The target is the SPbeta prophage-derived uncharacterized protein YopX from Bacillus subtilis.

Target sequence: MNTAYRVWDGEQMHYWDDEGLSLIIKSNGDWTLKRLYTDVLVPVVDSTNRNAALMWGAKVRGKFIYDRSIVKITSDDKESSDVCEVKFSDGVFQVDVSKISADYDVTAVGWVEYATIEVIGDVYQNPELLEGVK

Starting minibinder sequence: MKRRFLIPGNATEEELRNFASTIFREKYGDDIKDFKEILKEILELYEEKKKEHSGKNLIIEIEVN

In silico complex, binder last:
């Protein structure tokens, strides 16, 4: 199974493979993240926190890429690059590559042609990376 | 405004259906009441383009607001 998640708690990021995490999701979409500390599950954050976010991720080209990741996409000839936010919507991790492609604007992140993709941050920890990109 | 979407020429029907929602949001925003009809239009457009360019990646252009 290639399904992954991470949770921004307003101050730091927690990943599905960090030790001791338990994520509870209700049928109405509410969620709670807890961490096992010694023998007690301690609340970390939940969906009522306006500064928190739950982000899904998947393995793409051998690397985990998450909703709201910031990636650098570099053409194979190295003549073009852009910094893009990955957006997960309707089951698709997608990017707008219109700044580095003359032929198309949007595609799934795994479908980007003739380019390499490097995860360089996310919008919560690295919002400055998007300020210099139009 | 026109937006161009890349879809691999060998995309499965399942992969296209998963990507179709992205296209719908660009064209219709959050109002997806007519999802089945719009999906049918996108699938027909994809099959038409696939016949013209067998094995090639396809560029589907949608007029959006």

Nothing here is measured; structures and outcomes alike are computed predictions.

## Variant 1

The likely effect of changing binder Arg4 to Thr and Phe5 to Tyr is weaker binding. Both lie in the first strand. Neither this variant nor the starting design docks reliably, so contacts offer no explanation, and the start remains the baseline.

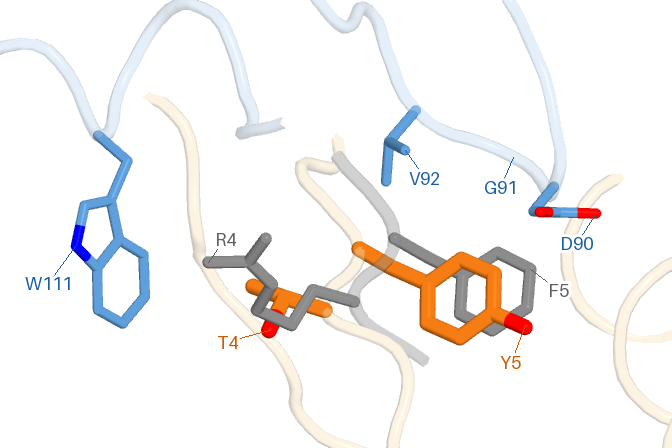
Arg4 to Thr and Phe5 to Tyr near target Asp90, Gly91, Val92 and Trp111, with the old binder overlaid on the new pose (old side chains gray, new orange, target blue). Here and below, any dashes link polar atoms that lie close in one sampled model; the discussion ignores those that don't recur across predictions.

## Variant 2

Changing Phe5 to Leu and Pro8 to Leu weakens predicted binding. The first strand gives up an aromatic ring and a rigid proline, and the binder's placement stays uncertain.

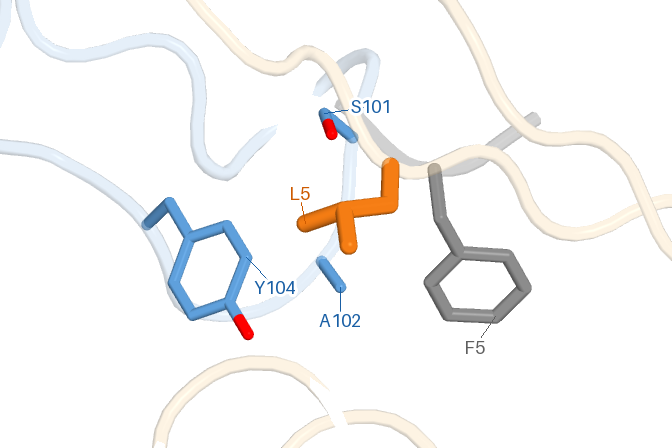
Overlay of Phe5 to Leu near target Ser101, Ala102 and Tyr104.

## Variant 3

Arg3 to Lys with Ser21 to Phe compromises modelled affinity. The strand change keeps its charge, while the other adds bulk to the first helix. No dependable complex emerges to show which matters.

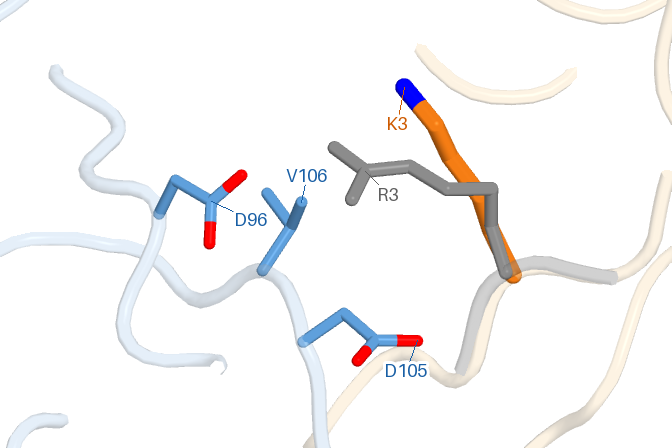
Arg3 to Lys near target Asp96, Asp105 and Val106.

## Variant 4

The variant carrying Arg4 to Tyr and Asn18 to Lys is predicted to perform worse than the baseline. A positive charge leaves the first strand and another appears on the first helix, still without a clear docking site.

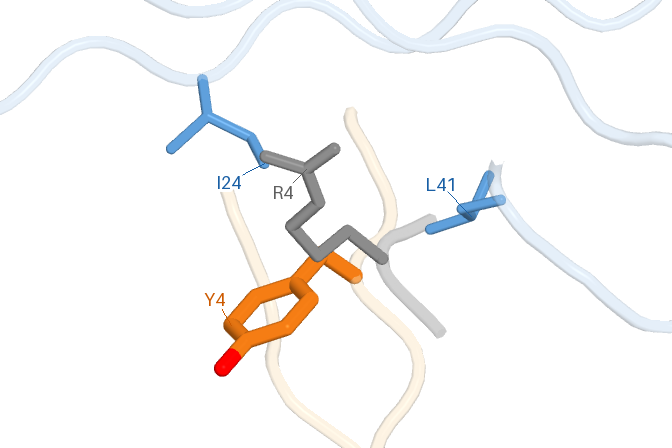
Overlay of Arg4 to Tyr near target Ile24 and Leu41.

## Variant 5

With Thr22 to Ile, the binder is expected to hold more tightly than the baseline. It now has a well-defined pose, in which Ile22 on the first helix rests against target Ser89, Asp90, Val92 and Gln94. Isoleucine keeps threonine's branched shape but replaces the hydroxyl with hydrocarbon, which probably suits Val92 and the nonpolar parts of its neighbors. This variant becomes the baseline.

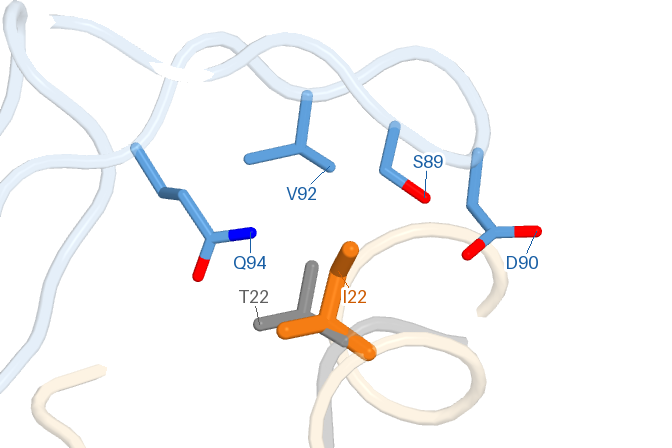
Thr22 to Ile with target Ser89, Asp90, Val92 and Gln94.

## Variant 6

Asn57 to Arg is computed to be an affinity-reducing change. Asn57, on the second strand, hydrogen-bonds to target Glu113. Arginine might seem a natural partner for that acid, but the pose becomes uncertain, and the contacts do not say why.

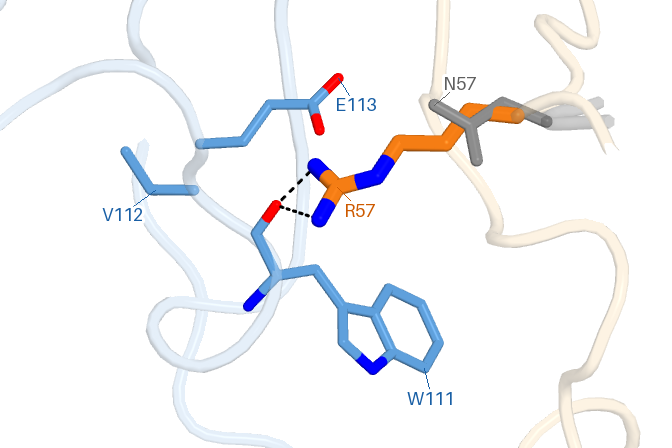
Asn57 to Arg near target Trp111, Val112 and Glu113.

## Variant 7

The predicted effect of Pro8 to Leu with Glu15 to Lys is much weaker binding. Both original residues lie against target Trp111, one from the first strand and one from the first helix. Reliable docking is lost, perhaps because the fit around that ring is disturbed.

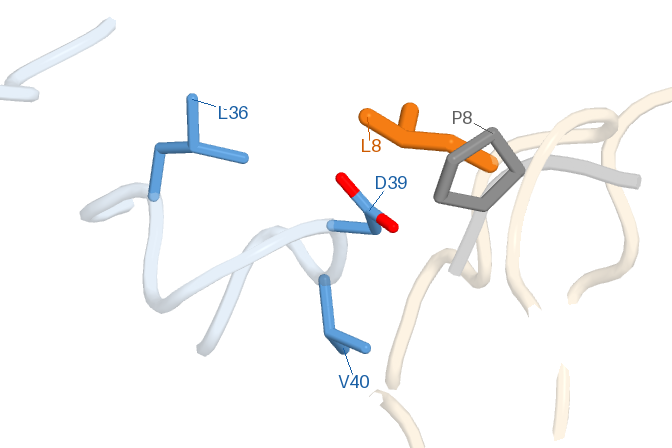
Overlay of Pro8 to Leu near target Leu36, Asp39 and Val40.

## Variant 8

Changing Ala11 to Ile and Phe19 to Thr greatly weakens modelled binding. In the baseline, loop residue Ala11 touches target Trp111, while Phe19 on the helix meets target Val92, Val106, Thr107 and Trp111. The variant has no clear pose. Isoleucine may crowd the tryptophan, or threonine may be too small and polar to cover this hydrophobic patch.

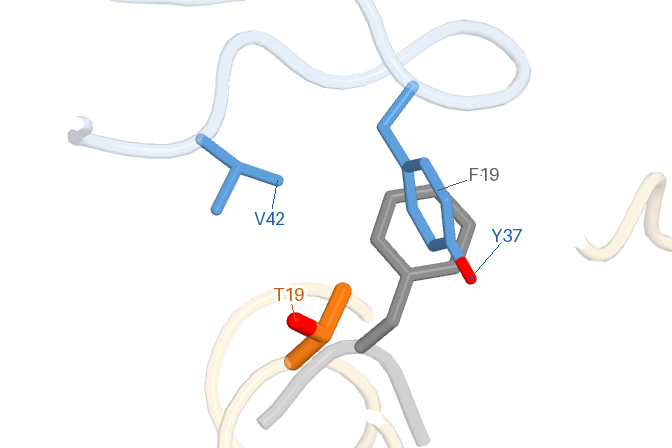
Overlay of Phe19 to Thr near target Tyr37 and Val42.

## Variant 9

Ser21 to Lys with Asn57 to Arg boosts predicted affinity. Lys21 gives up serine's hydrogen bond to target Asp90 but stays against that residue. Arg57 replaces the hydrogen bond to target Glu113 with packing and a salt bridge, and also pairs with target Asp103.

Added positive charge plausibly suits this acidic surface. Because Arg57 alone fares worse in variant 6, its usefulness appears to depend on Lys21. Both changes enter the baseline.

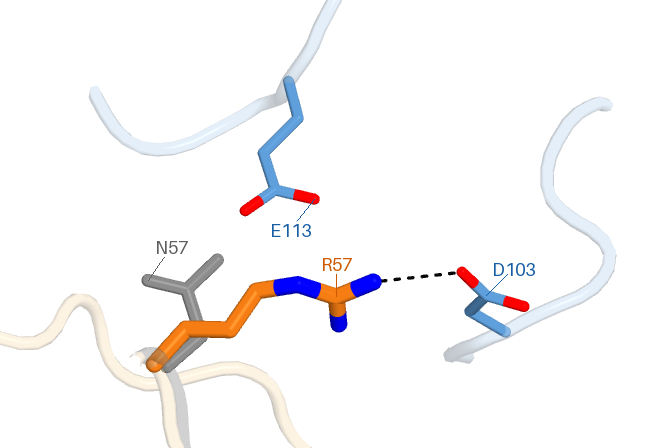
Asn57 to Arg with target Asp103 and Glu113.

## Variant 10

The variant with Arg4 to Ile and Pro8 to Tyr is predicted to perform far worse than the baseline. Arg4 runs along target residues 103 to 105, hydrogen-bonds to the backbone of Ala102 and Asp103, and forms a salt bridge with Asp105. Isoleucine cannot supply those polar side-chain contacts, and tyrosine may not fit proline's place beside target Trp111. Either could account for the now uncertain docking.

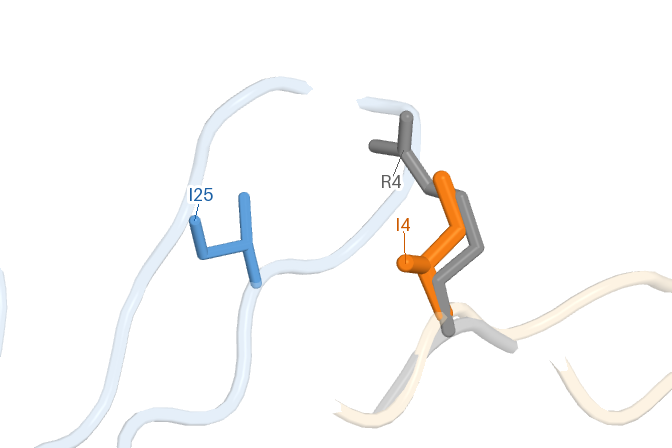
Overlay of Arg4 to Ile near target Ile25.

## Variant 11

With Ile7 to Val and Arg25 to Glu, the binder is expected to hold more loosely. Originally Ile7 touches target Trp111 and Arg25 forms a salt bridge with target Asp90. The variant docks differently, with Val7 against target Tyr37 and Glu25 lacking a steady partner. Repulsion between Glu25 and Asp90 is a plausible cause, though the shorter valine may contribute.

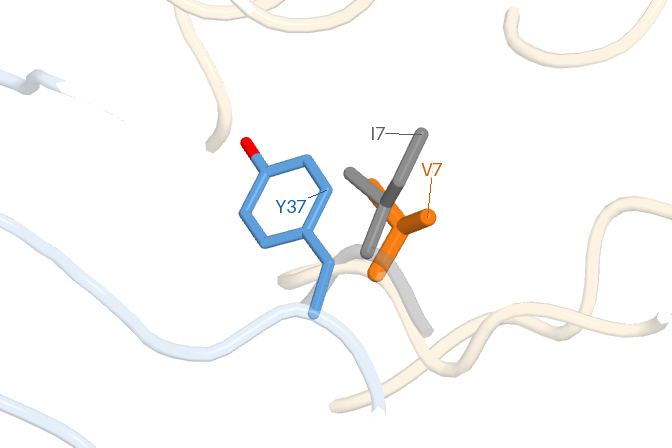
Overlay of Ile7 to Val near target Tyr37.

## Variant 12

Arg4 to Tyr with Asn18 to Tyr is computed to be strongly affinity-reducing. Arg4's polar network is removed, and a large ring replaces Asn18, which only grazes target Asp90, Gly91 and Val92. No reliable pose remains, and the two effects cannot be separated.

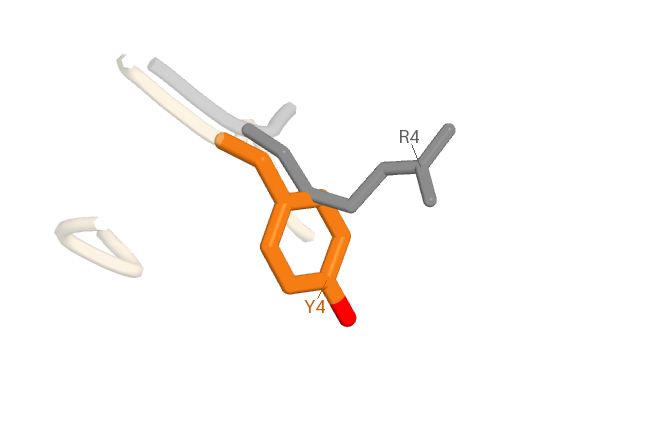
Overlay of Arg4 to Tyr, with no target residue close enough to draw.

## Variant 13

The expected effect of Ile59 to His is much weaker binding. Ile59, on the second strand, only brushes target Asp103, yet the complex becomes ill-defined without it. So light a contact hardly explains the result; the more polar histidine may instead upset the binder's own packing.

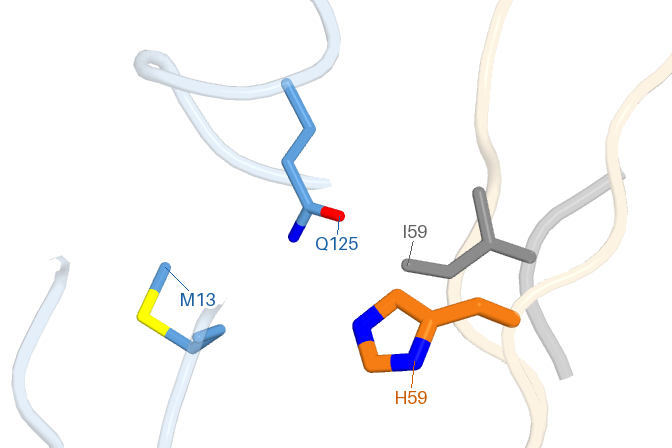
Overlay of Ile59 to His near target Met13 and Gln125.

## Variant 14

Val64 to Ile weakens predicted binding. Neither side chain at this second-strand position keeps contact with the target, but the binder docks differently. The extra carbon presumably acts indirectly.

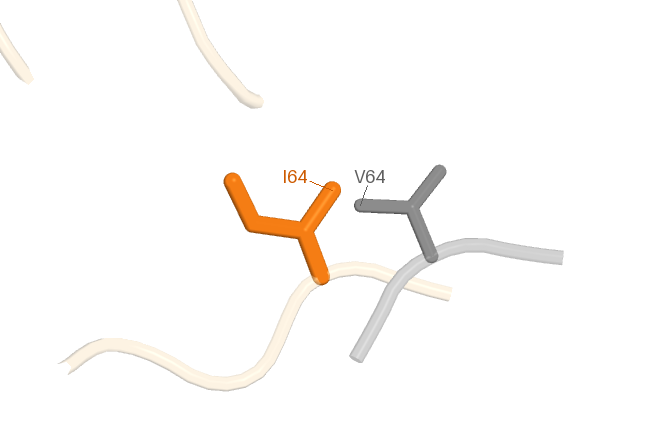
Overlay of Val64 to Ile, with no target residue close enough to draw.

## Variant 15

Arg4 to Lys leaves modelled affinity about the same. Lys4 loses arginine's salt bridge to target Asp105 and its hydrogen bonds to Ala102 and Asp103. It keeps the packing against target Tyr104 and the backbone pairing with Asp105 and Val106, while binder Arg57 gains packing against Asp103. The retained contacts may therefore be the ones that matter most. The baseline keeps Arg4.

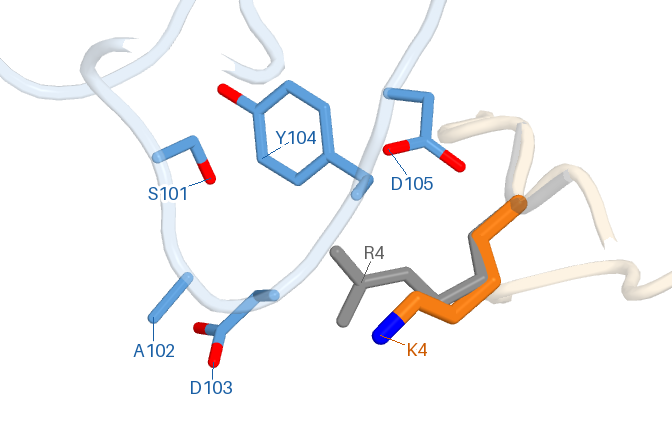
Arg4 to Lys beside target Ser101 through Asp105.

## Variant 16

The Ile22 to Tyr variant is predicted to perform far worse than the baseline. Where Ile22 sits against target Ser89, Asp90, Val92 and Gln94, Tyr22 meets target Val40 in a different pose. Taken with the earlier threonine, this suggests a site that prefers a compact nonpolar group.

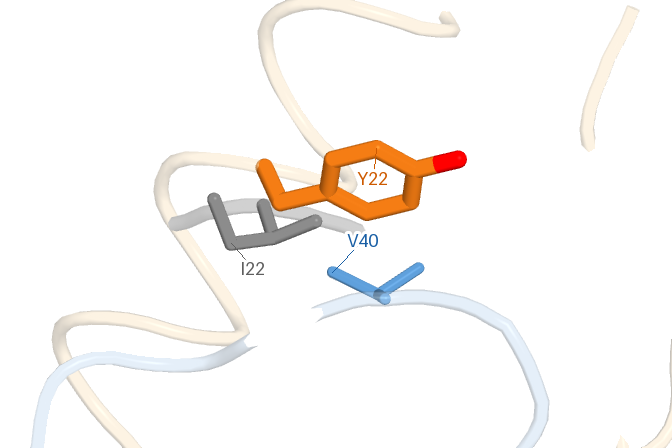
Overlay of Ile22 to Tyr near target Val40.

## Variant 17

With Glu26 to Gln and Leu58 to Val, the binder is expected to hold more tightly. Neither position, on the first helix and second strand respectively, has a lasting target contact before or after. Elsewhere, binder Phe19 gains packing against target Val106, and binder Arg57 loses packing against target Glu113 while keeping the salt bridge.

Removing a negative charge may help near an acidic target surface, and valine generally favors strands, but neither change is tested alone. Both join the baseline.

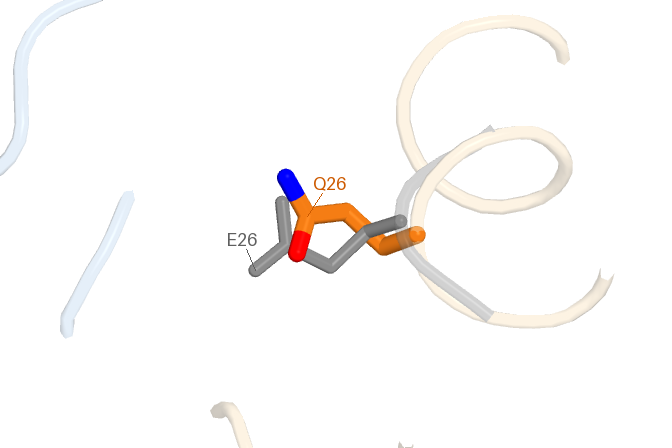
Glu26 to Gln, with no target residue close enough to draw.

## Variant 18

Lys21 to Asn with Arg25 to Asn is computed to reduce affinity sharply. Both asparagines hydrogen-bond to target Asp90, but Arg25's salt bridge disappears. Binder Phe19 also trades target Val106 for Ala108, and binder Ile22 loses target Ser89. Short neutral side chains seem a poor substitute for long positive ones here.

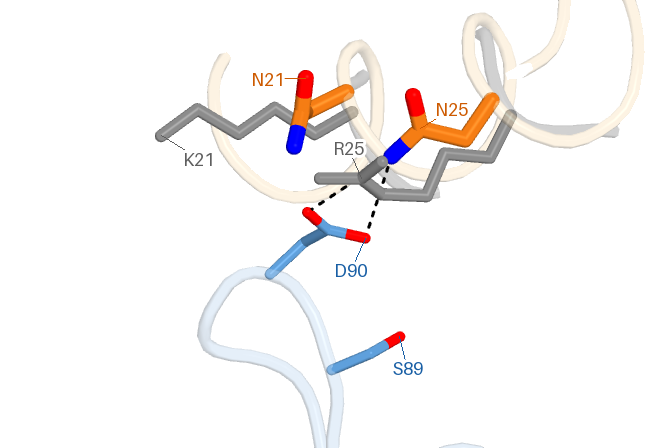
Lys21 to Asn and Arg25 to Asn with target Ser89 and Asp90.

## Variant 19

The predicted effect of Arg4 to Asn is that binding gets neither stronger nor weaker. Like lysine, asparagine loses the salt bridge but preserves packing against target Tyr104 and backbone pairing with Asp105 and Val106. Binder Arg3 now forms a salt bridge with Asp105, which may compensate. The baseline is unchanged.

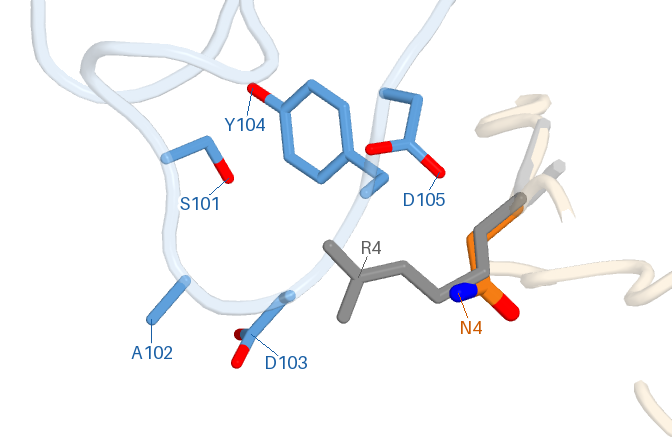
Arg4 to Asn beside target Ser101 through Asp105.

## What the predictions favor

The best design is variant 17, predicted to bind far better than the start. It carries Ser21 to Lys, Thr22 to Ile, Glu26 to Gln, Asn57 to Arg and Leu58 to Val.

Final sequence: MKRRFLIPGNATEEELRNFAKIIFRQKYGDDIKDFKEILKEILELYEEKKKEHSGKRVIIEIEVN

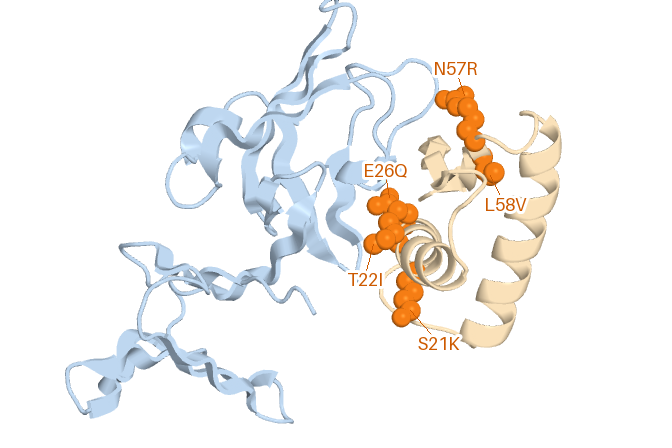
The final complex, with the target pale blue, the binder pale orange and side chains that differ from the start as orange spheres.

The predictions favor a binder whose first strand pairs with the backbone of target Asp105 and Val106 through positions 4 and 6. Position 4 accepts Arg, Lys or Asn; Thr, Ile and Tyr appear there only in poorer double changes. Beside this pairing lies a hydrophobic center, where binder Ile7, Pro8 and Phe19 gather around target Trp111, and Phe19 and a compact, nonpolar Ile22 cover target Val92.

Around that center, the models prefer long positive side chains facing the target's acids: Lys21 and Arg25 at Asp90, and Arg57, when accompanied by Lys21, at Asp103 and Glu113. Binder Arg3 likewise pairs with target Asp96. The models disfavor Thr or Tyr at position 22, and the paired changes that disturb the contacts with Trp111 or strip positive charge from beside Asp90. They also disfavor His59 and Ile64 in the binder's second strand, so even positions with little or no target contact need care.